Mutational analysis of a minibinder against a Gcp-like domain-containing protein

The starting design is a 71-residue, three-helix minibinder that lies against a largely helical surface of a Gcp-like domain-containing protein from unclassified Bdellovibrionales. Every structure and binding outcome here comes from prediction of the interface, not from measurement.

Target: MTWLYTDTTNHVVLGILSEKFEWIEYIEIFNQKSTADLHFLINEILQKHKLNFTKLDGYLFAAGPGSYTGMRVSEGIAQVLEWQNINVYSFYHYEIPKIIGDSSGVWFSEAFKGEYFLFNCETDEIELVSKEIFVKRINDLEINAFTHFKNDYTDSLIKFPSKVILTGEKVKSTPQKIFSHIVSRKKRVEPLYYRSEDKEFIPAKK

Starting design: MDLEEIKNYVKNLTPEERDEAKKEVSKTFERIYGKYDGDDYSYDDFTPEEKKQLREANMFAIFLIDEDVDQ

Co-folded model of the target and the binder:
């Protein structure tokens, strides 16, 4: 029993998971046009392990937040596999803290047009806030801050960027805890798109 | 073409025809995804025709991959 994993929300992450959700292979590819090369990269990793889609137990992928084009590429693959009755499961990056046992933090990411996505792991509240509010909110936190991938721009805004926990590193280091949760719950989510016309989710706007 | 039609079509290709089909799939992905490569905030949606072409290209790509391993 093996799984293909992809995350195309920022750069390309590819992997093959065993039936115990241990990495057989884990690859990060930076500075790649993921949309132009993704199917080629998938073919290469599958051929290396003498797999094809019909020999997999299923497909696991990150549904965001992140690159809209990247998420659409992964969703396109997922829909074809579902039409073939292949198992397809997906998750949001911000779900990881609670899965690994840290339900009191704030997960963040840079969104479009100077906005910042905030997810409260305790309350499940989502906000899309301005840079000024993001800087104040994150730097005043007394609890853990999370983001998926290291980002030099957001690091420059944060007083103690080395204290931010990378959920992408948790996917790499603790795959069994994360993927056993996702697969046992048959989790499948729609790609997460930001709402650009509602860029200020500050309560005073209401 | 539907999923089964594409699957059977790919299954009956010669090795040369499979190589040509892979090139055509790659051209489709480059043309359509390449249009949205960049930071144009006001636009990130595919047209209905582009969605149809991507759906078919994804079907071809997946079945071509499956045939490669059976070799």
């Amino acid at each position: 029993m093996t799984w293909l994993y992809t995350d195309t929300t920022n750069h390309v992450v590819l992997g093959i998971l065993s039936e115990k959700f241990e990495w057989i292979e884990y690859i990060e590819i930076f500075n790649q046009k993921s949309t132009a090369d993704l199917h080629f990269l998938i073919n290469e990793i599958l051929q290396k392990h003498k797999l094809n889609f019909t020999k997999l137990d299923g497909y696991l992928f990150a549904a965001g937040p992140g690159s809209y084009t990247g998420m659409r590429v992964s969703e396109g693959i997922a829909q074809v596999l579902e039409w073939q009755n292949i198992n397809v499961y997906s998750f949001y990056h911000y779900e990881i803290p609670k899965i690994i046992g840290d339900s009191s933090g704030v997960w963040f990411s840079e969104a479009f047009k100077g906005e910042y996505f905030l997810f409260n792991c305790e309350t499940d509240e989502i906000e899309l806030v301005s840079k000024e509010i993001f800087v104040k909110r994150i730097n005043d936190l007394e609890i853990n801050a999370f983001t998926h991938f290291k980002n030099d721009y957001t690091d420059s805004l944060i007083k103690f960027p080395s204290k931010v926990i990378l959920t992408g590193e948790k996917v790499k280091s603790t795959p069994q805890k994360i993927f056993s949760h996702i697969v046992s719950r048959k989790k499948r989510v729609e790609p997460l798109y930001y709402r650009s016309e509602d860029k200020e989710f500050i309560p005073a706007k209401k | 073409m539907d999923l089964e039609e594409i699957k059977n079509y790919v299954k009956n290709l010669t090795p040369e025809e499979r190589d040509e089909a892979k090139k055509e799939v790659s051209k489709t992905f480059e043309r359509i995804y390449g249009k949205y490569d960049g930071d144009d905030y006001s636009y990130d949606d595919f047209t209905p025709e582009e969605k149809k072409q991507l759906r078919e290209a994804n079907m071809f790509a997946i079945f071509l991959i499956d045939e490669d391993v059976d070799q």

Binder helix 3 supplies most of the interface. Its Met59 and Ile62 cover a hydrophobic patch formed by target Phe53, Ile77, Val80, Leu81 and Trp83, while its Asn58 hydrogen-bonds to target His39. From helix 2, Phe29 rests on target His39 and Tyr33 on target Thr69 and Val73. Each variant is built on and compared with the template, meaning the best design so far. All mutations are in the binder.

The variant p.Phe63Gln + p.Asp66Phe + p.Asp68Gln gives a large predicted loss. In the template, binder Phe63 lies against target Gln84, Asp66 hydrogen-bonds to the backbone of target Phe53, and Asp68 bonds to target Asn43. A phenyl ring at 66 cannot accept that backbone bond, but the variant has no reliable pose in which to test this explanation.

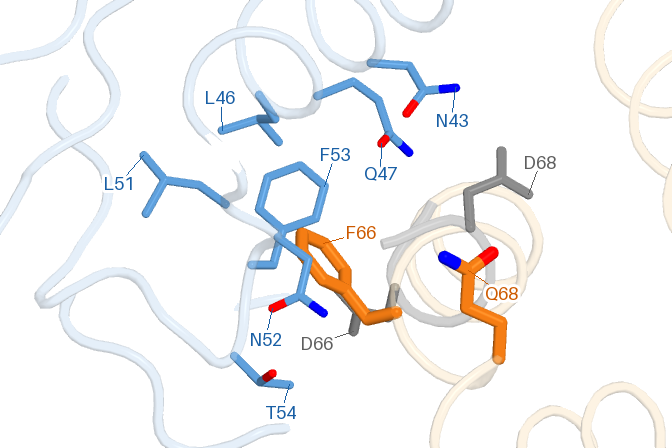
Mutations p.Asp66Phe + p.Asp68Gln overlaid on the template's pose near target Asn43, Asn52 and Phe53, with old side chains gray, new ones orange and target residues blue. Here and below, any dashes link polar atoms that lie close in one sampled model; only those that persist from model to model count as bonds in the text.

With p.Tyr33Phe + p.Ile62Phe + p.Val69Lys + p.Asp70Ala, computed binding goes down sharply. Binder Ile62 sits among target Phe53, Ile77, Val80 and Leu81, where a ring may be too bulky. This variant cannot be placed with confidence either, so the cause stays uncertain.

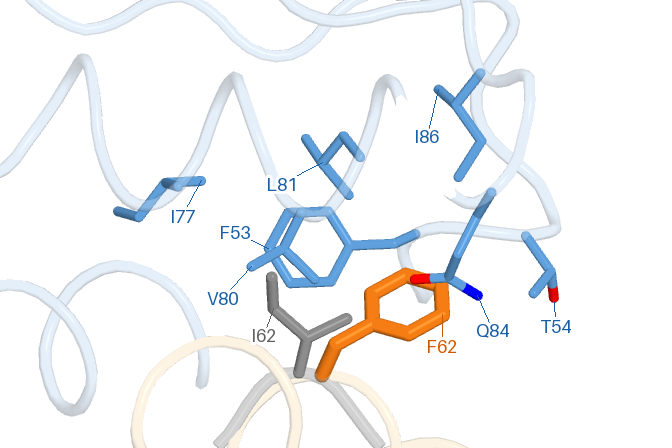
Mutation p.Ile62Phe overlaid on the template's pose among target Phe53, Ile77, Val80 and Leu81.

The mutation p.Ala61Phe brings a large predicted gain and becomes the template. Alanine reaches only target His39, whereas phenylalanine also reaches target Ile42 and Phe53, probably filling hydrophobic space that a methyl group leaves empty. Binder Asn58 gains packing against target Ile77 and Val80, although Asp68 loses its bond to target Asn43.

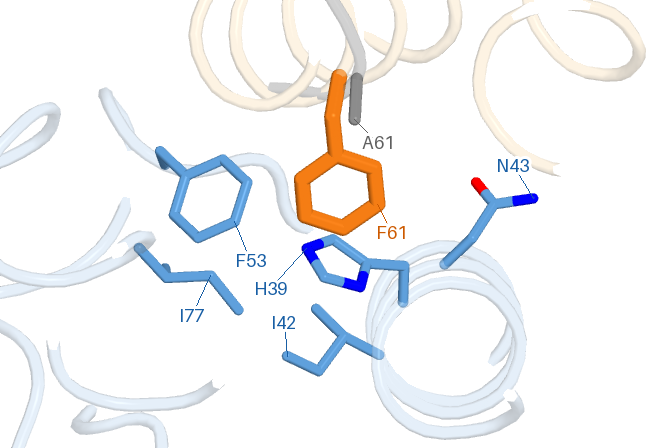
Mutation p.Ala61Phe with target His39, Ile42 and Phe53.

For p.Asp44Ser + p.Asp66Asn + p.Val69Asn, predicted binding is improved, and all three are carried forward. Binder Val69 simply leans on the target stretch from Lys50 to Lys55, while Asn69 hydrogen-bonds to target Gln47, to the backbone of target Leu51 and, through its own backbone, to target Lys55. Binder Asn66 keeps the aspartate's bonds and adds contact with target Thr54, and the Ser44 backbone bonds to target Arg72. Amides seem suited to the polar edge around the binder's tail, though no mutation is isolated.

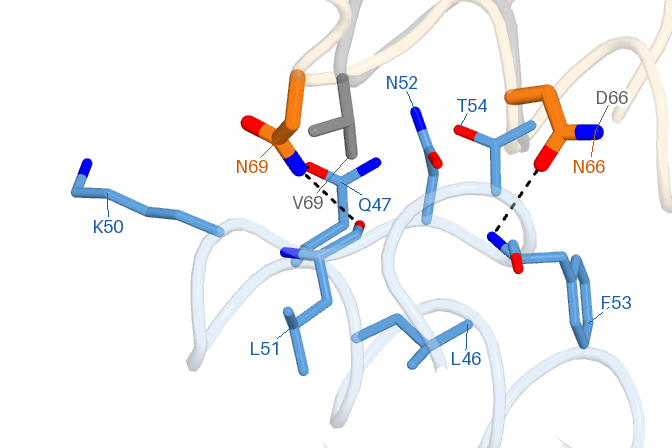
Mutations p.Asp66Asn + p.Val69Asn with target Gln47, Leu51, Asn52 and Thr54.

The mutation p.Arg55His leaves predicted binding essentially unchanged and is not kept. Both side chains lie against target Trp83, suggesting that this contact does not specifically need arginine.

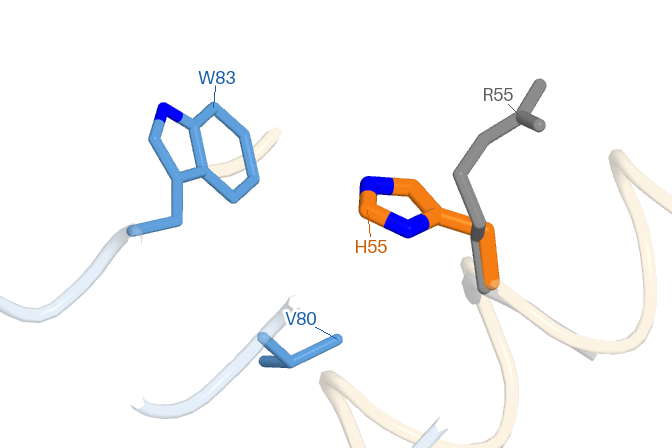
Mutation p.Arg55His beside target Val80 and Trp83.

The variant p.Lys22Ser + p.Phe29Ser + p.Asn58Tyr underperforms badly in silico. Binder Ser22 lacks the lysine's hydrogen bond to target Asn43, and Ser29 only grazes target His39, which Phe29 covers in the template. Tyr58 touches that histidine without bonding to it, and the binder shifts position. Lost packing, lost bonds and added bulk could each contribute.

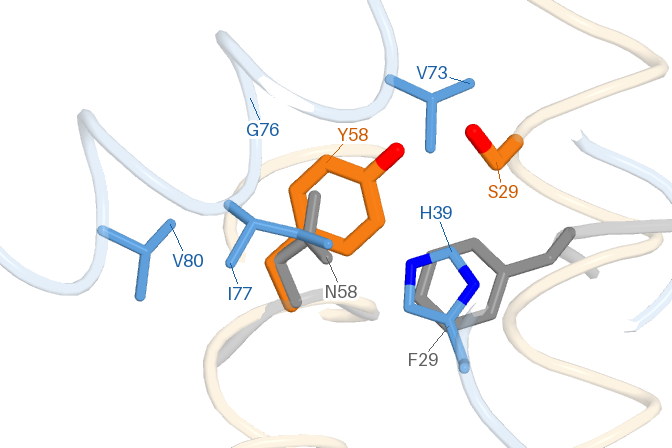
Mutations p.Phe29Ser + p.Asn58Tyr with target His39, Val73, Gly76 and Val80.

With p.Ile65Phe, predicted binding is greatly reduced. Isoleucine contacts target Asn43, Asn52 and Phe53, but the ring retains only Asn43. Hydrogen bonds from binder Lys22 to target Asn43 and from binder Asp68 to target Gln47 also disappear. The ring apparently fits poorly here and disturbs its neighbours.

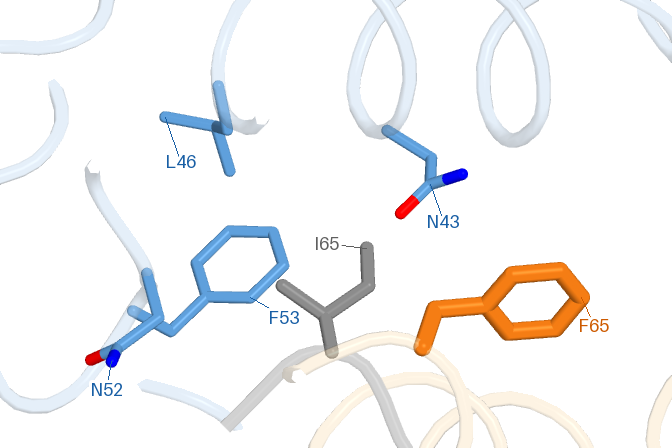
Mutation p.Ile65Phe with target Asn43, Leu46, Asn52 and Phe53.

Combining p.Asp37Glu + p.Tyr41Glu + p.Tyr43Asp + p.Asn58Phe produces a large predicted loss. Binder Tyr43 rests on target Tyr68 and Asp198, whereas Asp43 finds no lasting partner. Binder Phe58 adds contact with target Gly76 but cannot hydrogen-bond to target His39. Extra hydrophobic surface may be a poor exchange for that bond, although the loop mutations could matter as much.

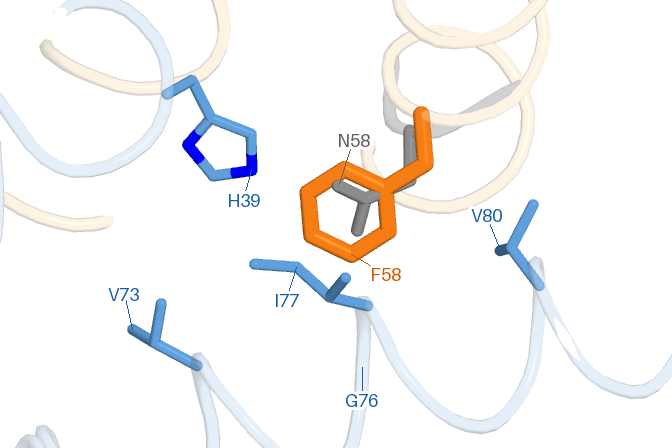
Mutation p.Asn58Phe with target His39, Gly76, Ile77 and Val80.

After p.Phe61Thr, computed binding goes down steeply. Threonine still touches target His39 but no longer reaches target Ile42 or Phe53, and the pose moves. This supports the view that the ring at 61 anchors helix 3.

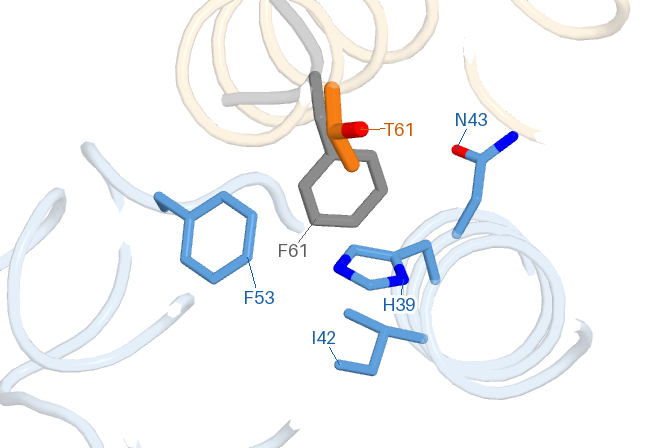
Mutation p.Phe61Thr with target His39, Ile42 and Phe53.

The variant p.Glu30Arg + p.Asp45Asn + p.Arg55Lys + p.Asp70Ala roughly matches the template in silico and is not adopted. Binder Arg30 gains a salt bridge to target Asp37, while position 45 trades its salt bridge to target Arg72 for contact with target Phe201. These effects may cancel. Lys55 preserves the contact with target Trp83, and position 70 remains peripheral.

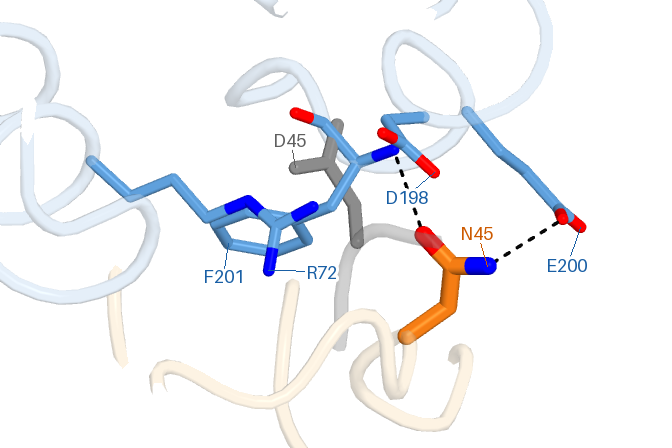
Mutation p.Asp45Asn near target Arg72 and Phe201, with the template overlaid on the variant's pose.

For p.Tyr33Lys + p.Tyr36Trp + p.Asp37Glu + p.Asp40Thr, the predicted loss is large. Binder Lys33 contacts target Ala36 and Thr69 in place of Val73, and Trp36 lacks the bond that the Tyr36 backbone makes to target Thr69. Thr40 gives up contact with target Phe112. Together these changes may loosen the end of helix 2 and the following loop.

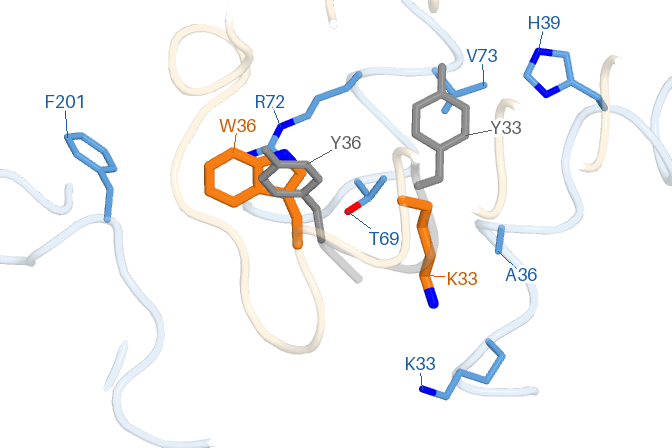
Mutations p.Tyr33Lys + p.Tyr36Trp with target Ala36, Thr69, Arg72 and Val73.

With p.Asp37Ala, computed binding stays about level, and the template stands. The aspartate only brushes target Lys33, Thr35 and Thr69, and alanine makes no persistent contact, so there seems little to lose here.

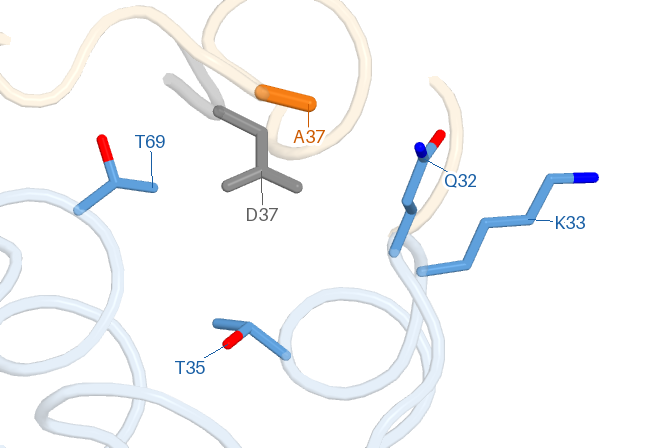
Mutation p.Asp37Ala near target Lys33, Thr35 and Thr69.

The mutation p.Phe63Leu makes little difference to predicted binding and is not retained. Leucine largely withdraws from target Gln84, and binder Phe61 loses contact with target Ile42 and Phe53. New contacts from binder Ile65 to target Leu46 and from binder Asn66 to target Phe53 may compensate, but the contacts do not fully explain this tolerance.

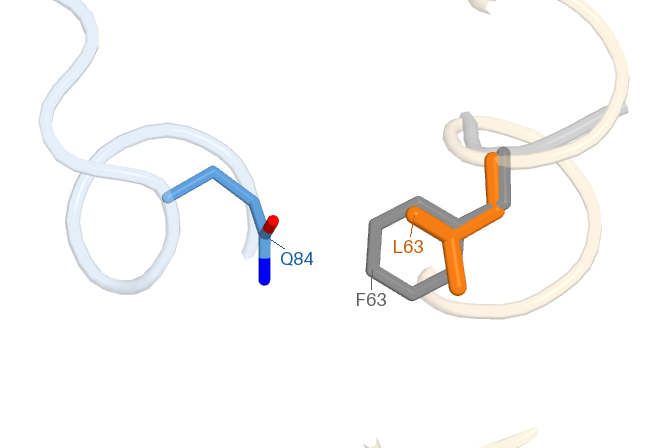
Mutation p.Phe63Leu beside target Gln84.

The variant p.Glu30His + p.Phe46Tyr + p.Asn58Asp + p.Ile62Val outperforms the template in silico and replaces it. Binder Glu30 hardly meets the target, whereas His30 packs against target Ala36 and hydrogen-bonds to target Asp37, perhaps also relieving repulsion between acids. Binder Asp58 keeps the bond to target His39 and exchanges contact with target Val80 for Gly76. Val62 and Tyr46 retain their predecessors' partners, and binder Tyr43 gains packing on target Arg72 and Phe201. The gain cannot be assigned to one mutation.

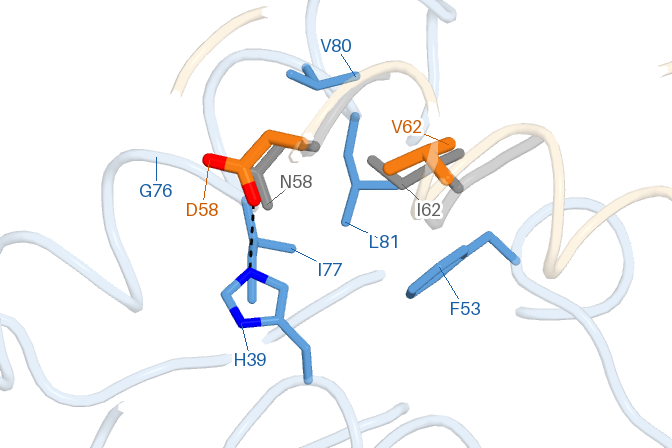
Mutations p.Asn58Asp + p.Ile62Val with target His39, Phe53, Ile77, Val80 and Leu81.

For p.Gln71Asn, predicted binding is effectively unchanged, and glutamine stays. Either terminal amide only skims target Lys55, consistent with a minor role.

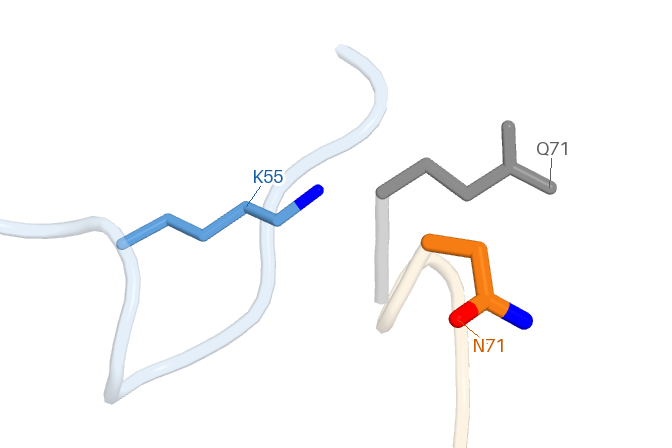
Mutation p.Gln71Asn near target Lys55.

With p.Tyr41Phe + p.Phe61Leu + p.Gln71Met, computed binding goes far down. Binder Leu61 keeps target His39 but misses target Ile42 and Phe53, as alanine and threonine do. Position 41 also loses its backbone bond to target Arg72 and rests on target Tyr68 and Thr69 instead, while position 71 stays marginal. Losing the ring at 61 is a plausible cause, but it is not isolated here.

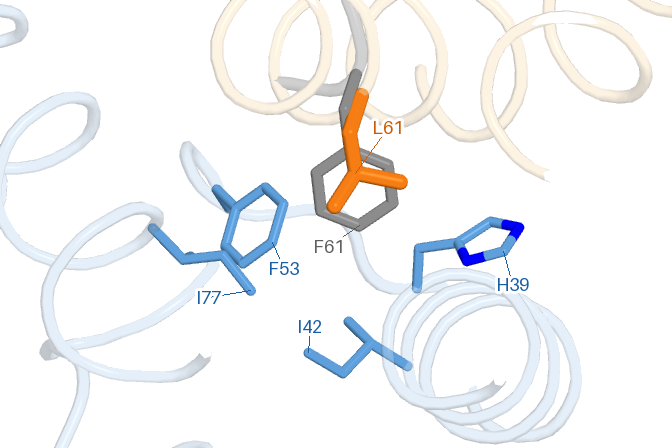
Mutation p.Phe61Leu with target His39, Ile42, Phe53 and Ile77.

The best design overall carries p.Glu30His + p.Asp44Ser + p.Phe46Tyr + p.Asn58Asp + p.Ala61Phe + p.Ile62Val + p.Asp66Asn + p.Val69Asn. Its interface is confidently modelled, and its predicted gain over the starting design is large.

Final design: MDLEEIKNYVKNLTPEERDEAKKEVSKTFHRIYGKYDGDDYSYSDYTPEEKKQLREADMFFVFLINEDNDQ

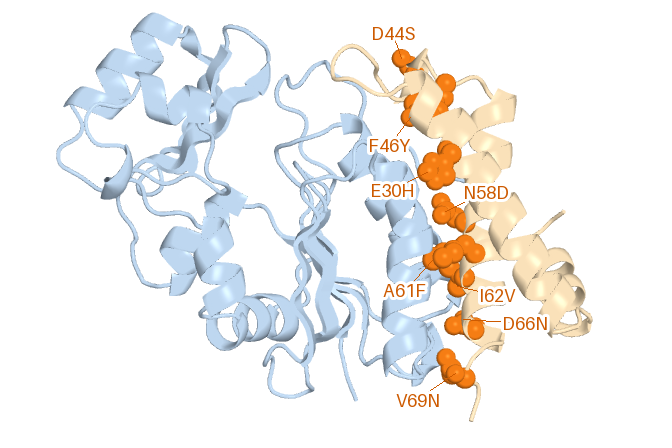
The final complex, with the target pale blue, the binder pale orange and side chains that differ from the start as orange spheres.

Against this target, the predictions favor a helix with phenylalanine at binder position 61, reaching target His39, Ile42 and Phe53. Around it they favor branched aliphatic residues, valine or isoleucine at 62 and isoleucine at 65, and a small polar residue at 58 that hydrogen-bonds to target His39. Evidence from combined mutations also supports amides at 66 and 69 along the target's Gln47 to Lys55 edge, histidine at 30 facing target Asp37, and keeping binder Lys22 and the aromatics at 29, 33, 36 and 43. Binder positions 37, 55, 63 and 71 tolerate the single substitutions tried. The predictions most clearly disfavor a small residue at 61 and phenylalanine at 65. Less certainly, they disfavor leucine at 61 and aromatic rings at 58, 62 or 66.